# Fitting a helical minibinder to a DUF7053 protein

How can a small helical protein cover a patch of greasy side chains while accommodating the charges around it? On this DUF7053 domain-containing protein from Dothideomycetes, methionines, leucines and prolines lie among threonines, basic residues and acids. The binder has 65 residues in three helices.

Target sequence: MPVFSTTANLHHTTPLPPGVTFSSALTTLQNHDILIRLDPELAHYETLPSDEAMPNTKRYKVTDHMHTLPKGLWDTTVTFESQITNTDDGVEWVIKAPMGLVQQTTWKIVKTEDVEKDKEGAAQGVDQQGEDTRAKDKGEWCLVEDVEIKASRLLVGTVKGKCEENWRGIHARYVGHLKEVPPATA

Starting binder: SLREELLRIARELAAQSDNPEDVILVFRFVPMEAVKRRGRYDVAEYERDLNAGIREIRRLAREAQ

Backbone model:
């Protein structure tokens, strides 16, 4: 009975390296094996049958290692369903876990200049900077992640805390896949 | 006390689900972050108190049958 559900939200942005194109970033982001394996706690996963009500959504049964405080390594697991839908600019990723936990995540590939304009608009009184040679050291694109967590009020804070602890590592692993494309030699 | 806090959490979680294994799974997860943030805990005492909460969850599930 999820009558005690509470909602938490997170927003994360990671610049992608110079030379990464929208198409390459999107293709990597829409590789569901890569996405699922970004999870540092992943034990294994398997594909579930398609749901005719959601023809554009792929379903996966994911099992994570769950560390508990006394001797926390490998002493239990949790299994949840991941539903991943490709979009024009990224993915929509829904996780359904025990006790009615639902986590909805969107990942989008967004132009760096649009991300920086949004920050300037939110940061009142932002100093004007004419030219900035540092722009050439940043790639043209960013990964933008929005997370919505709906869960029991007893659980939502813990799940949010785990997301806050892990997102930089997860984004770094994604960026690592973008760098695996070897540069042109000679 | 930590035991009293963990028993309270266990009972609140047990009220939210009829599946004791799901409750136990979440119960192992929920207090872990709060205890880690304290930075001061006896691992053996925590394990004993956690097990007390798990036993309470199983007891409540039996009574609900």

The structures are predictions, and every outcome comes from comparing modelled interfaces, with nothing measured. Each trial makes several substitutions in the current lead, the best binder so far.

## Helix 2 and its neighbours

Q: What does P20V+F29Y+M32F do to the starting binder?

A: The modelled interface improves, and this becomes the current lead. The binder's Met32 lay against the target's Thr68 and Leu69; Phe32 also reaches His67 and Pro70, plausibly because a flat ring covers more of that loop. Tyr29 keeps the old phenylalanine's contacts with the target's Met66, Leu155 and Thr158 but leaves Lys162. Position 20 has no lasting target contact either way. No substitution can take sole credit.

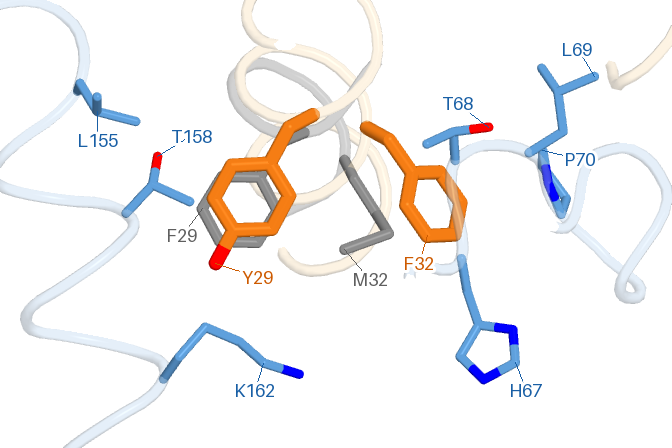
F29Y+M32F beside the target's His67 to Pro70, Leu155, Thr158 and Lys162, with old side chains gray, new ones orange and target residues blue. The close-ups each come from a single predicted structure, whose polar contacts are dashed; some don't hold up in repeat predictions, and the text doesn't count them.

Q: How does I9Q+E12R+D22E fare?

A: The predicted effect is strongly negative, with no reliable placement of the binder. In the lead, Ile9 grazes the target's Leu154, Glu12 pairs with its Arg153, and Asp22 rests against its Pro98. An arginine facing Arg153 might be repelled, though the other substitutions could matter as much.

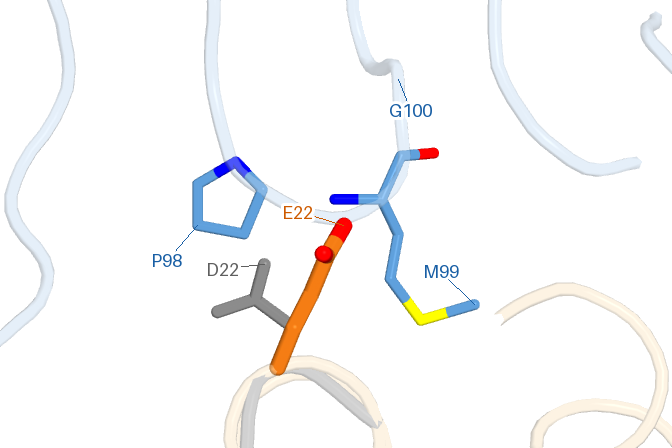
D22E, laid onto the lead's pose, near the target's Pro98, Met99 and Gly100.

Q: What comes of E12W+F32Q+E33N?

A: The modelled interface deteriorates sharply, and the pose becomes uncertain. The binder gives up Glu12, partner of the target's Arg153, and Glu33, which lay against its Thr158. Polar Gln32 may also be a poor cover for the target's Leu69 and Pro70.

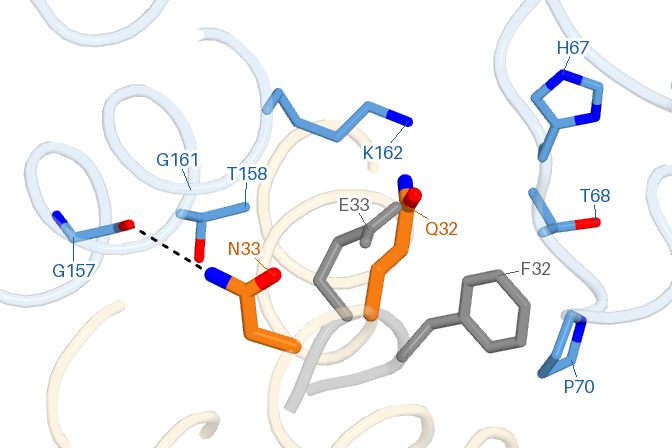
F32Q+E33N near the target's His67, Thr68, Pro70, Thr158 and Lys162.

Q: What happens with E12D+L13V+E47G?

A: This variant is predicted to bind much more weakly. The binder's shorter Asp12 still touches the target's Leu154 but loses the salt bridge to Arg153. Val13 keeps the target's Met99 and loses Leu154, Gly47 leaves its Leu69, and the binder's Val30 comes away from its Leu155. Shorter side chains seem to thin the hydrophobic packing, and glycine may loosen helix 3.

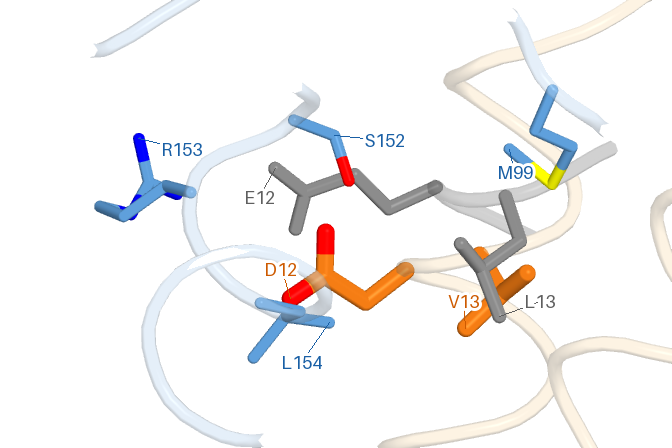
E12D+L13V beside the target's Met99, Ser152, Arg153 and Leu154.

Q: And Y29R+R37M+E47A?

A: The predicted effect is negative. Unlike Tyr29, the binder's Arg29 misses the target's Leu155, and it brings a positive charge close to Lys162, probably a poor exchange. Position 37 stays out of contact, and Ala47 only brushes the target's Leu69 and Trp74. The binder's Arg28 and Leu50 gain contacts with that tryptophan, while Tyr46 loses the target's Pro70.

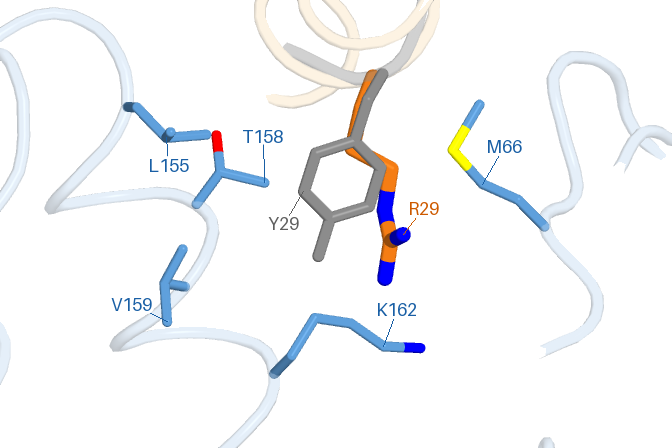
Y29R among the target's Met66, Leu155, Thr158, Val159 and Lys162.

Q: Where does D22K+V23I+E47A leave the binder?

A: Its modelled interface deteriorates greatly, with no trustworthy pose. The binder's Asp22 and Val23 had sat against the target's Pro98 and Met99, and Glu47 against its Leu69. Larger side chains may crowd the proline and methionine, but no new contacts are available to confirm it.

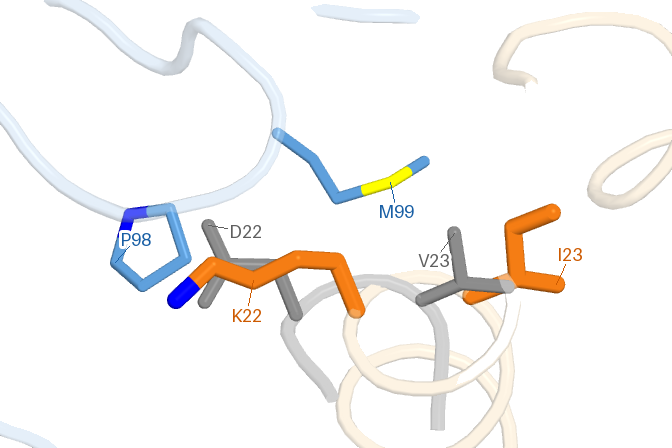
D22K+V23I next to the target's Pro98 and Met99.

## Around the target's Leu69 and Met66

Q: What is the effect of S17D+F32L+E47Q?

A: Predicted binding is about unchanged, so the lead stays. The binder's Asp17 touches the target's Met99 as serine did, while Gln47 lets go of Leu69. Leu32 gives up the target's His67 and Thr68 but holds Leu69 and Pro70, suggesting that this nonpolar pair is the more important part to cover.

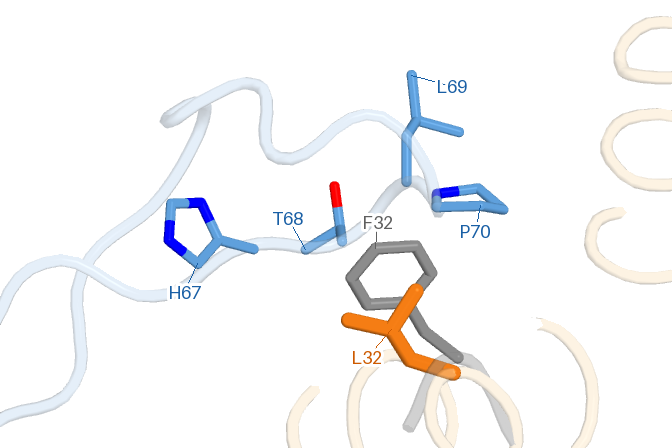
F32L against the target's His67, Thr68, Leu69 and Pro70.

Q: How does R28H+Y46R+L50I turn out?

A: The predicted effect is large and negative. The binder's position 28 trades the target's Thr68 for Trp74, and position 50 moves from the edge of Leu69 to the same tryptophan. Where Tyr46 covered the target's Leu69 and Pro70, Arg46 only skims Thr68. The binder's Phe32 also loses both, and Tyr41 loses Pro70, so uncovering this pair is a likely cost.

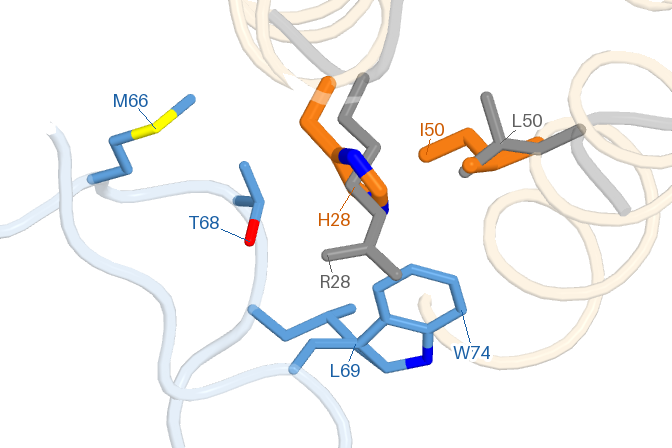
R28H+L50I near the target's Met66, Thr68, Leu69 and Trp74.

Q: What follows from Q16E+Y29L+E33Q?

A: The binder is predicted to bind more weakly. Its Glu16 preserves the hydrogen bond to the target's Ser152, and Gln33 stays on Thr158 while removing a negative charge near Glu165. Leu29, like Arg29 earlier, touches the target's Lys162 in place of Leu155. An aromatic ring may span the space between Met66 and Leu155 better.

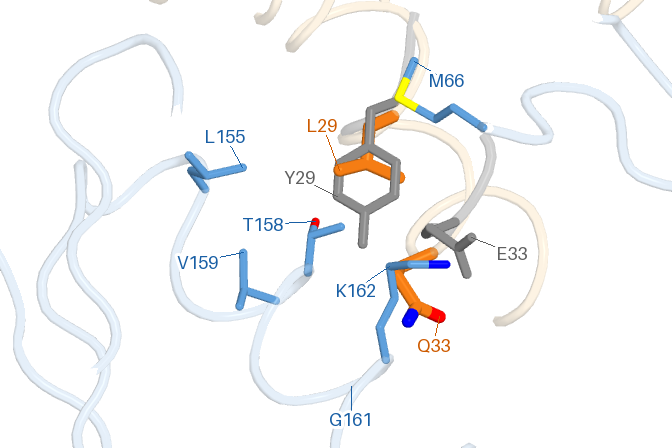
Y29L+E33Q beside the target's Met66, Leu155, Thr158 and Lys162.

Q: What does E12L+F32Y+E47H bring?

A: The modelled interface holds roughly level, and the lead is kept. The binder's Tyr32 matches the contacts of Phe32. Leu12 stays against the target's Leu154 without a salt bridge to Arg153, so that bridge appears dispensable in this combination. His47 keeps the target's Leu69 and joins the binder's Arg28 and Leu50 in reaching Trp74, while Tyr46 loses Pro70. Gains may be offsetting losses.

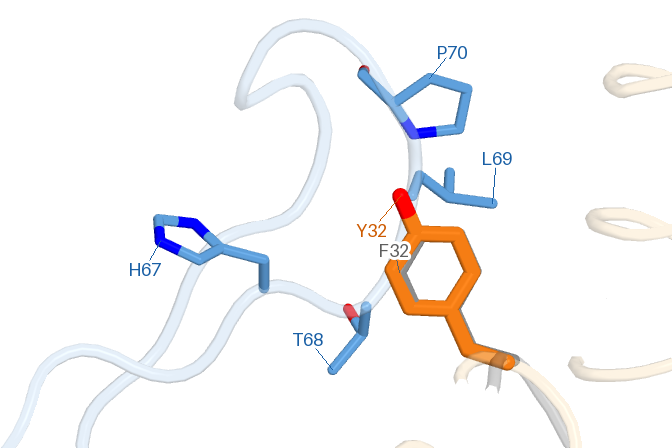
F32Y against the target's His67, Thr68, Leu69 and Pro70.

Q: How about L25W+V26I+Y29N?

A: The modelled interface deteriorates severely, leaving no dependable pose. In the lead, the binder's Leu25 meets the target's Met66, Val78 and Pro98, Val26 meets Met99 and Leu155, and Tyr29 spans Met66 and Leu155. Added bulk at 25 and 26 may not fit, and a small amide at 29 would cover little of this greasy surface.

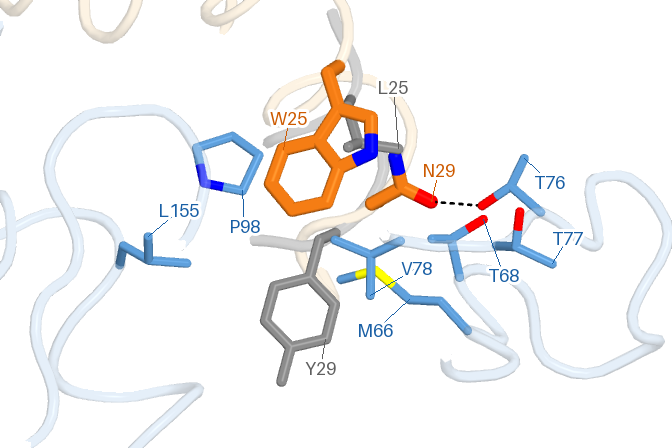
L25W+Y29N near the target's Met66, Val78, Pro98 and Leu155.

Q: What results from D22N+F32W+L50P?

A: Far weaker binding is predicted, and the binder's position is unresolved. Its Asp22 had touched the target's Pro98, Phe32 the loop from His67 to Pro70, and Leu50, faintly, Leu69. Proline probably disrupts helix 3, so this says little about tryptophan at 32 alone.

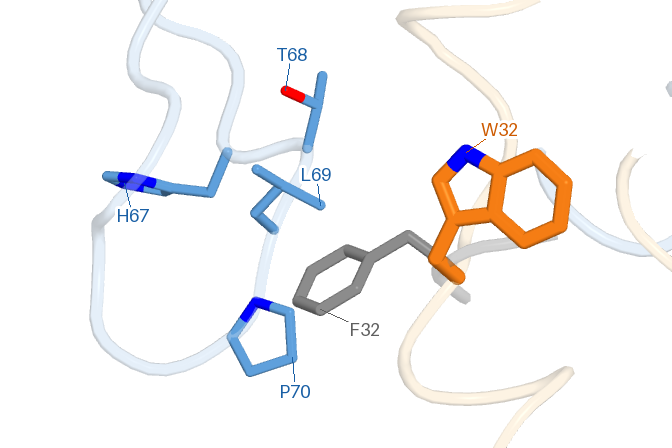
F32W, laid onto the lead's pose, beside the target's His67 to Pro70.

Q: What does A15L+R28Y+E33I change?

A: The predicted effect is heavily negative. Like His28 earlier, the binder's Tyr28 leaves the target's Thr68 for Trp74, hinting that a ring cannot replace the long, flexible arginine. Ile33 only grazes the target's Leu154 and Thr158, whereas Glu33 sat against the threonine. Position 15 loses a faint touch on the target's Met1.

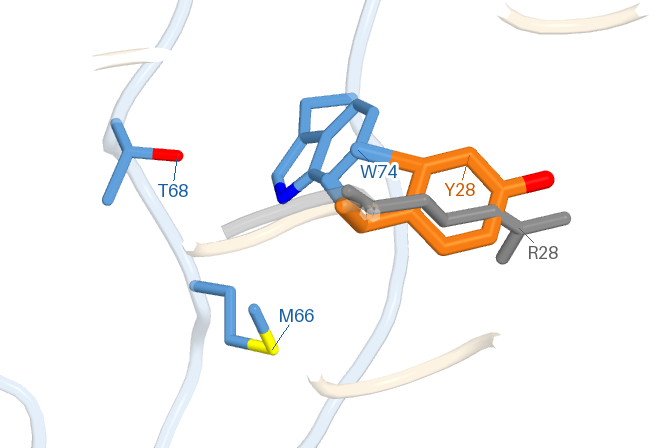
R28Y near the target's Met66, Thr68 and Trp74.

## The charged rim

Q: How does R37K+R40K+A44D compare?

A: The variant is predicted to bind more tightly and becomes the current lead. None of these binder positions had a stable target contact. Now Asp44 forms a salt bridge with the target's Lys71, Lys37 brushes Gly161 and Glu165, and Lys40 remains free. The binder's Arg28, Glu33 and Glu47 also gain the target's Leu69, Lys162 and Pro70, respectively. The new charge pair is a plausible cause, though it is not tested alone.

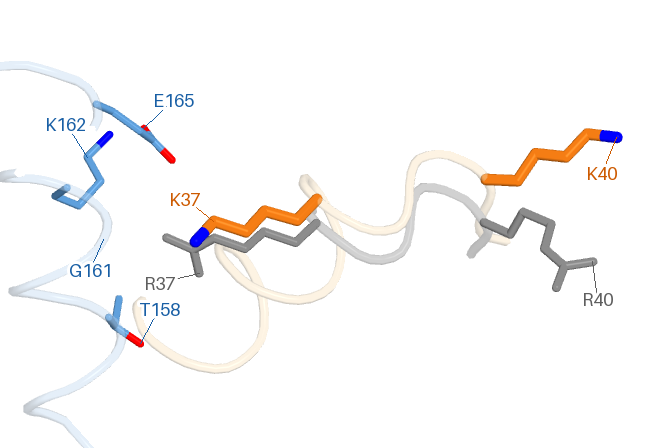
R37K+R40K with the target's Thr158, Gly161, Lys162 and Glu165.

Q: What happens with F32M+E33L+Y41R?

A: The modelled interface deteriorates. The binder's Met32 only skims the target's His67 and Lys162, Leu33 loses Lys162, and Arg41 gives up the tyrosine's contact with Pro70. The binder's Arg28 also loses Leu69, a hydrogen bond to Thr68 and a salt bridge to Asp75 on the target. This loosening seems to outweigh new contacts between the binder's Val30 and the target's Leu154 and Thr158.

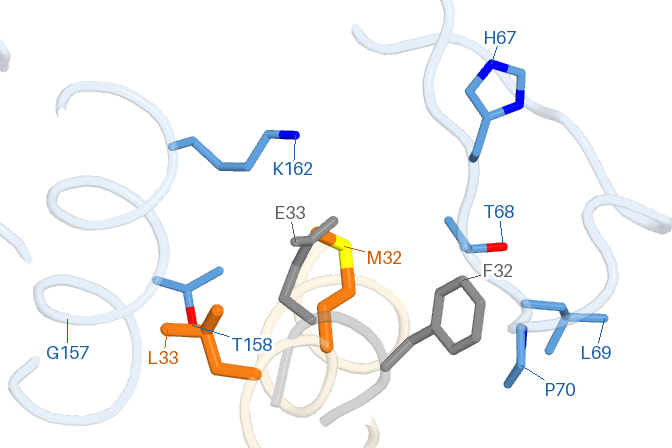
F32M+E33L near the target's His67 to Pro70, Thr158 and Lys162.

Q: And R8S+E33D+D49S?

A: Here the predicted effect is negative. The binder's Asp33 keeps the target's Thr158 but no longer reaches Lys162, suggesting that length matters as well as charge. Positions 8 and 49 make no lasting target contact. The binder's Arg28 again loses its links to the target's Thr68, Leu69 and Asp75, for no evident reason.

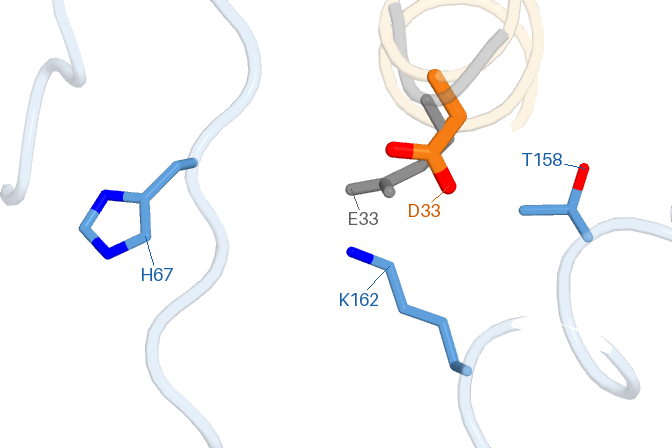
E33D near the target's His67, Thr158 and Lys162.

Q: What comes of R8S+A15S+E47I?

A: Weaker binding is predicted. In this lead, the binder's Glu47 lies against the target's Pro70 and Lys71 and hydrogen-bonds to the lysine's backbone. Ile47, whose side chain cannot form that bond, keeps none of these contacts. Positions 8 and 15 are off the interface, though serine may weaken their helix, and the binder's Arg28 loses the same links as before.

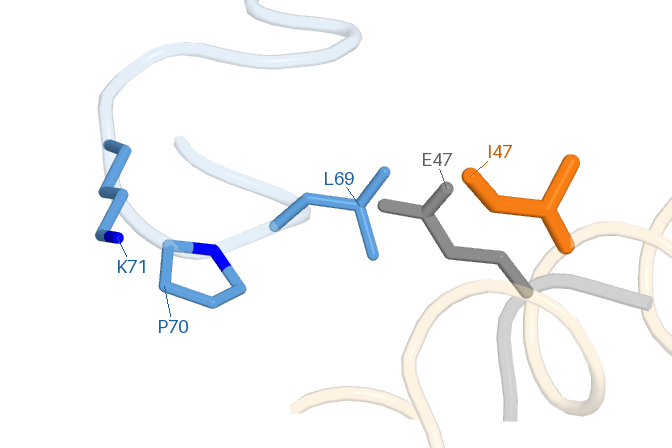
E47I beside the target's Leu69, Pro70 and Lys71.

Q: How does E33D+E47I+R58E fare?

A: The modelled interface deteriorates. The binder's Asp33 loses the target's Lys162 and scarcely meets Thr158, Ile47 trades Pro70 and Lys71 for Leu69, and position 58 stays clear. The binder's Val43 also leaves Lys71, and Arg28 leaves Leu69 and Asp75. New contacts from Arg28 to the target's Trp74 backbone and from Tyr46 to its Leu69 apparently do not compensate.

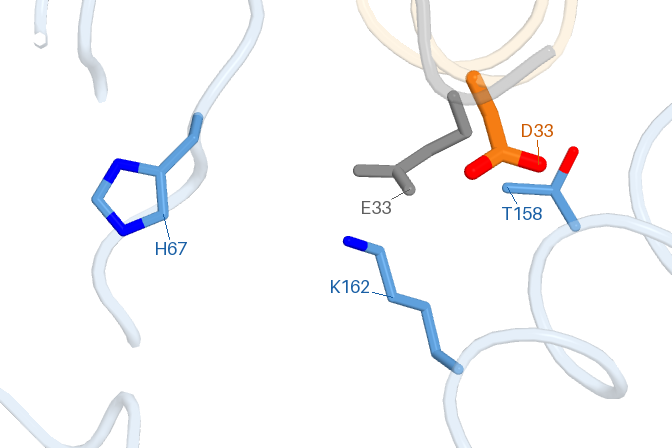
E33D with the target's His67, Thr158 and Lys162.

## What this target wants

The best design carries P20V+F29Y+M32F and R37K+R40K+A44D. It is predicted to bind much more tightly than the starting binder, with a confidently modelled interface.

Final binder: SLREELLRIARELAAQSDNVEDVILVFRYVPFEAVKKRGKYDVDEYERDLNAGIREIRRLAREAQ

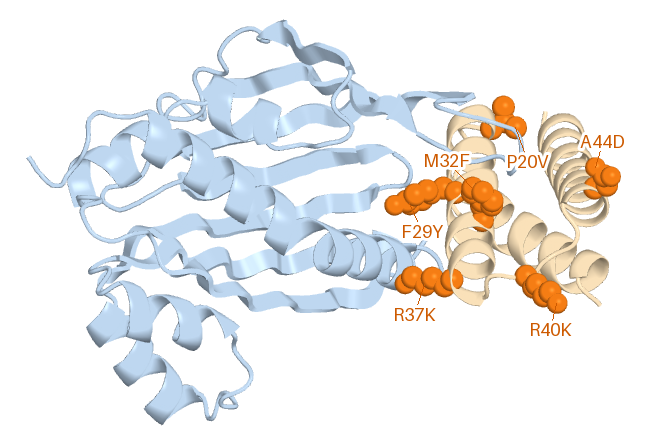
The final complex, with the target pale blue, the binder pale orange and side chains that differ from the start as orange spheres.

Because substitutions came in groups, preferences at single positions are inferences. The predictions favor a nonpolar centre, with the binder's Leu13, Val23, Leu25, Val26 and Val30 covering the target's Met66, Val78, Met99, Leu154 and Leu155. They favor an aromatic ring at binder position 29 and phenylalanine at 32, where tyrosine or leucine also seems tolerated. The binder's Tyr41, Val43 and Tyr46 complete the cover over the target's Pro70.

At the rim, they favor the binder's Arg28 toward the target's Thr68 and Asp75, Glu33 along Thr158 and Lys162, and Asp44 and Glu47 at Lys71. Position 47 appears more forgiving before that lysine is engaged. Binder position 12 suits glutamate or leucine against the target's Leu154, and Asp22 is best kept beside its Pro98.

The predictions argue against shortening or enlarging the central side chains, placing positive charge opposite the target's Arg153 or Lys162, putting a ring at binder position 28, replacing Glu33, or introducing proline or glycine into helix 3.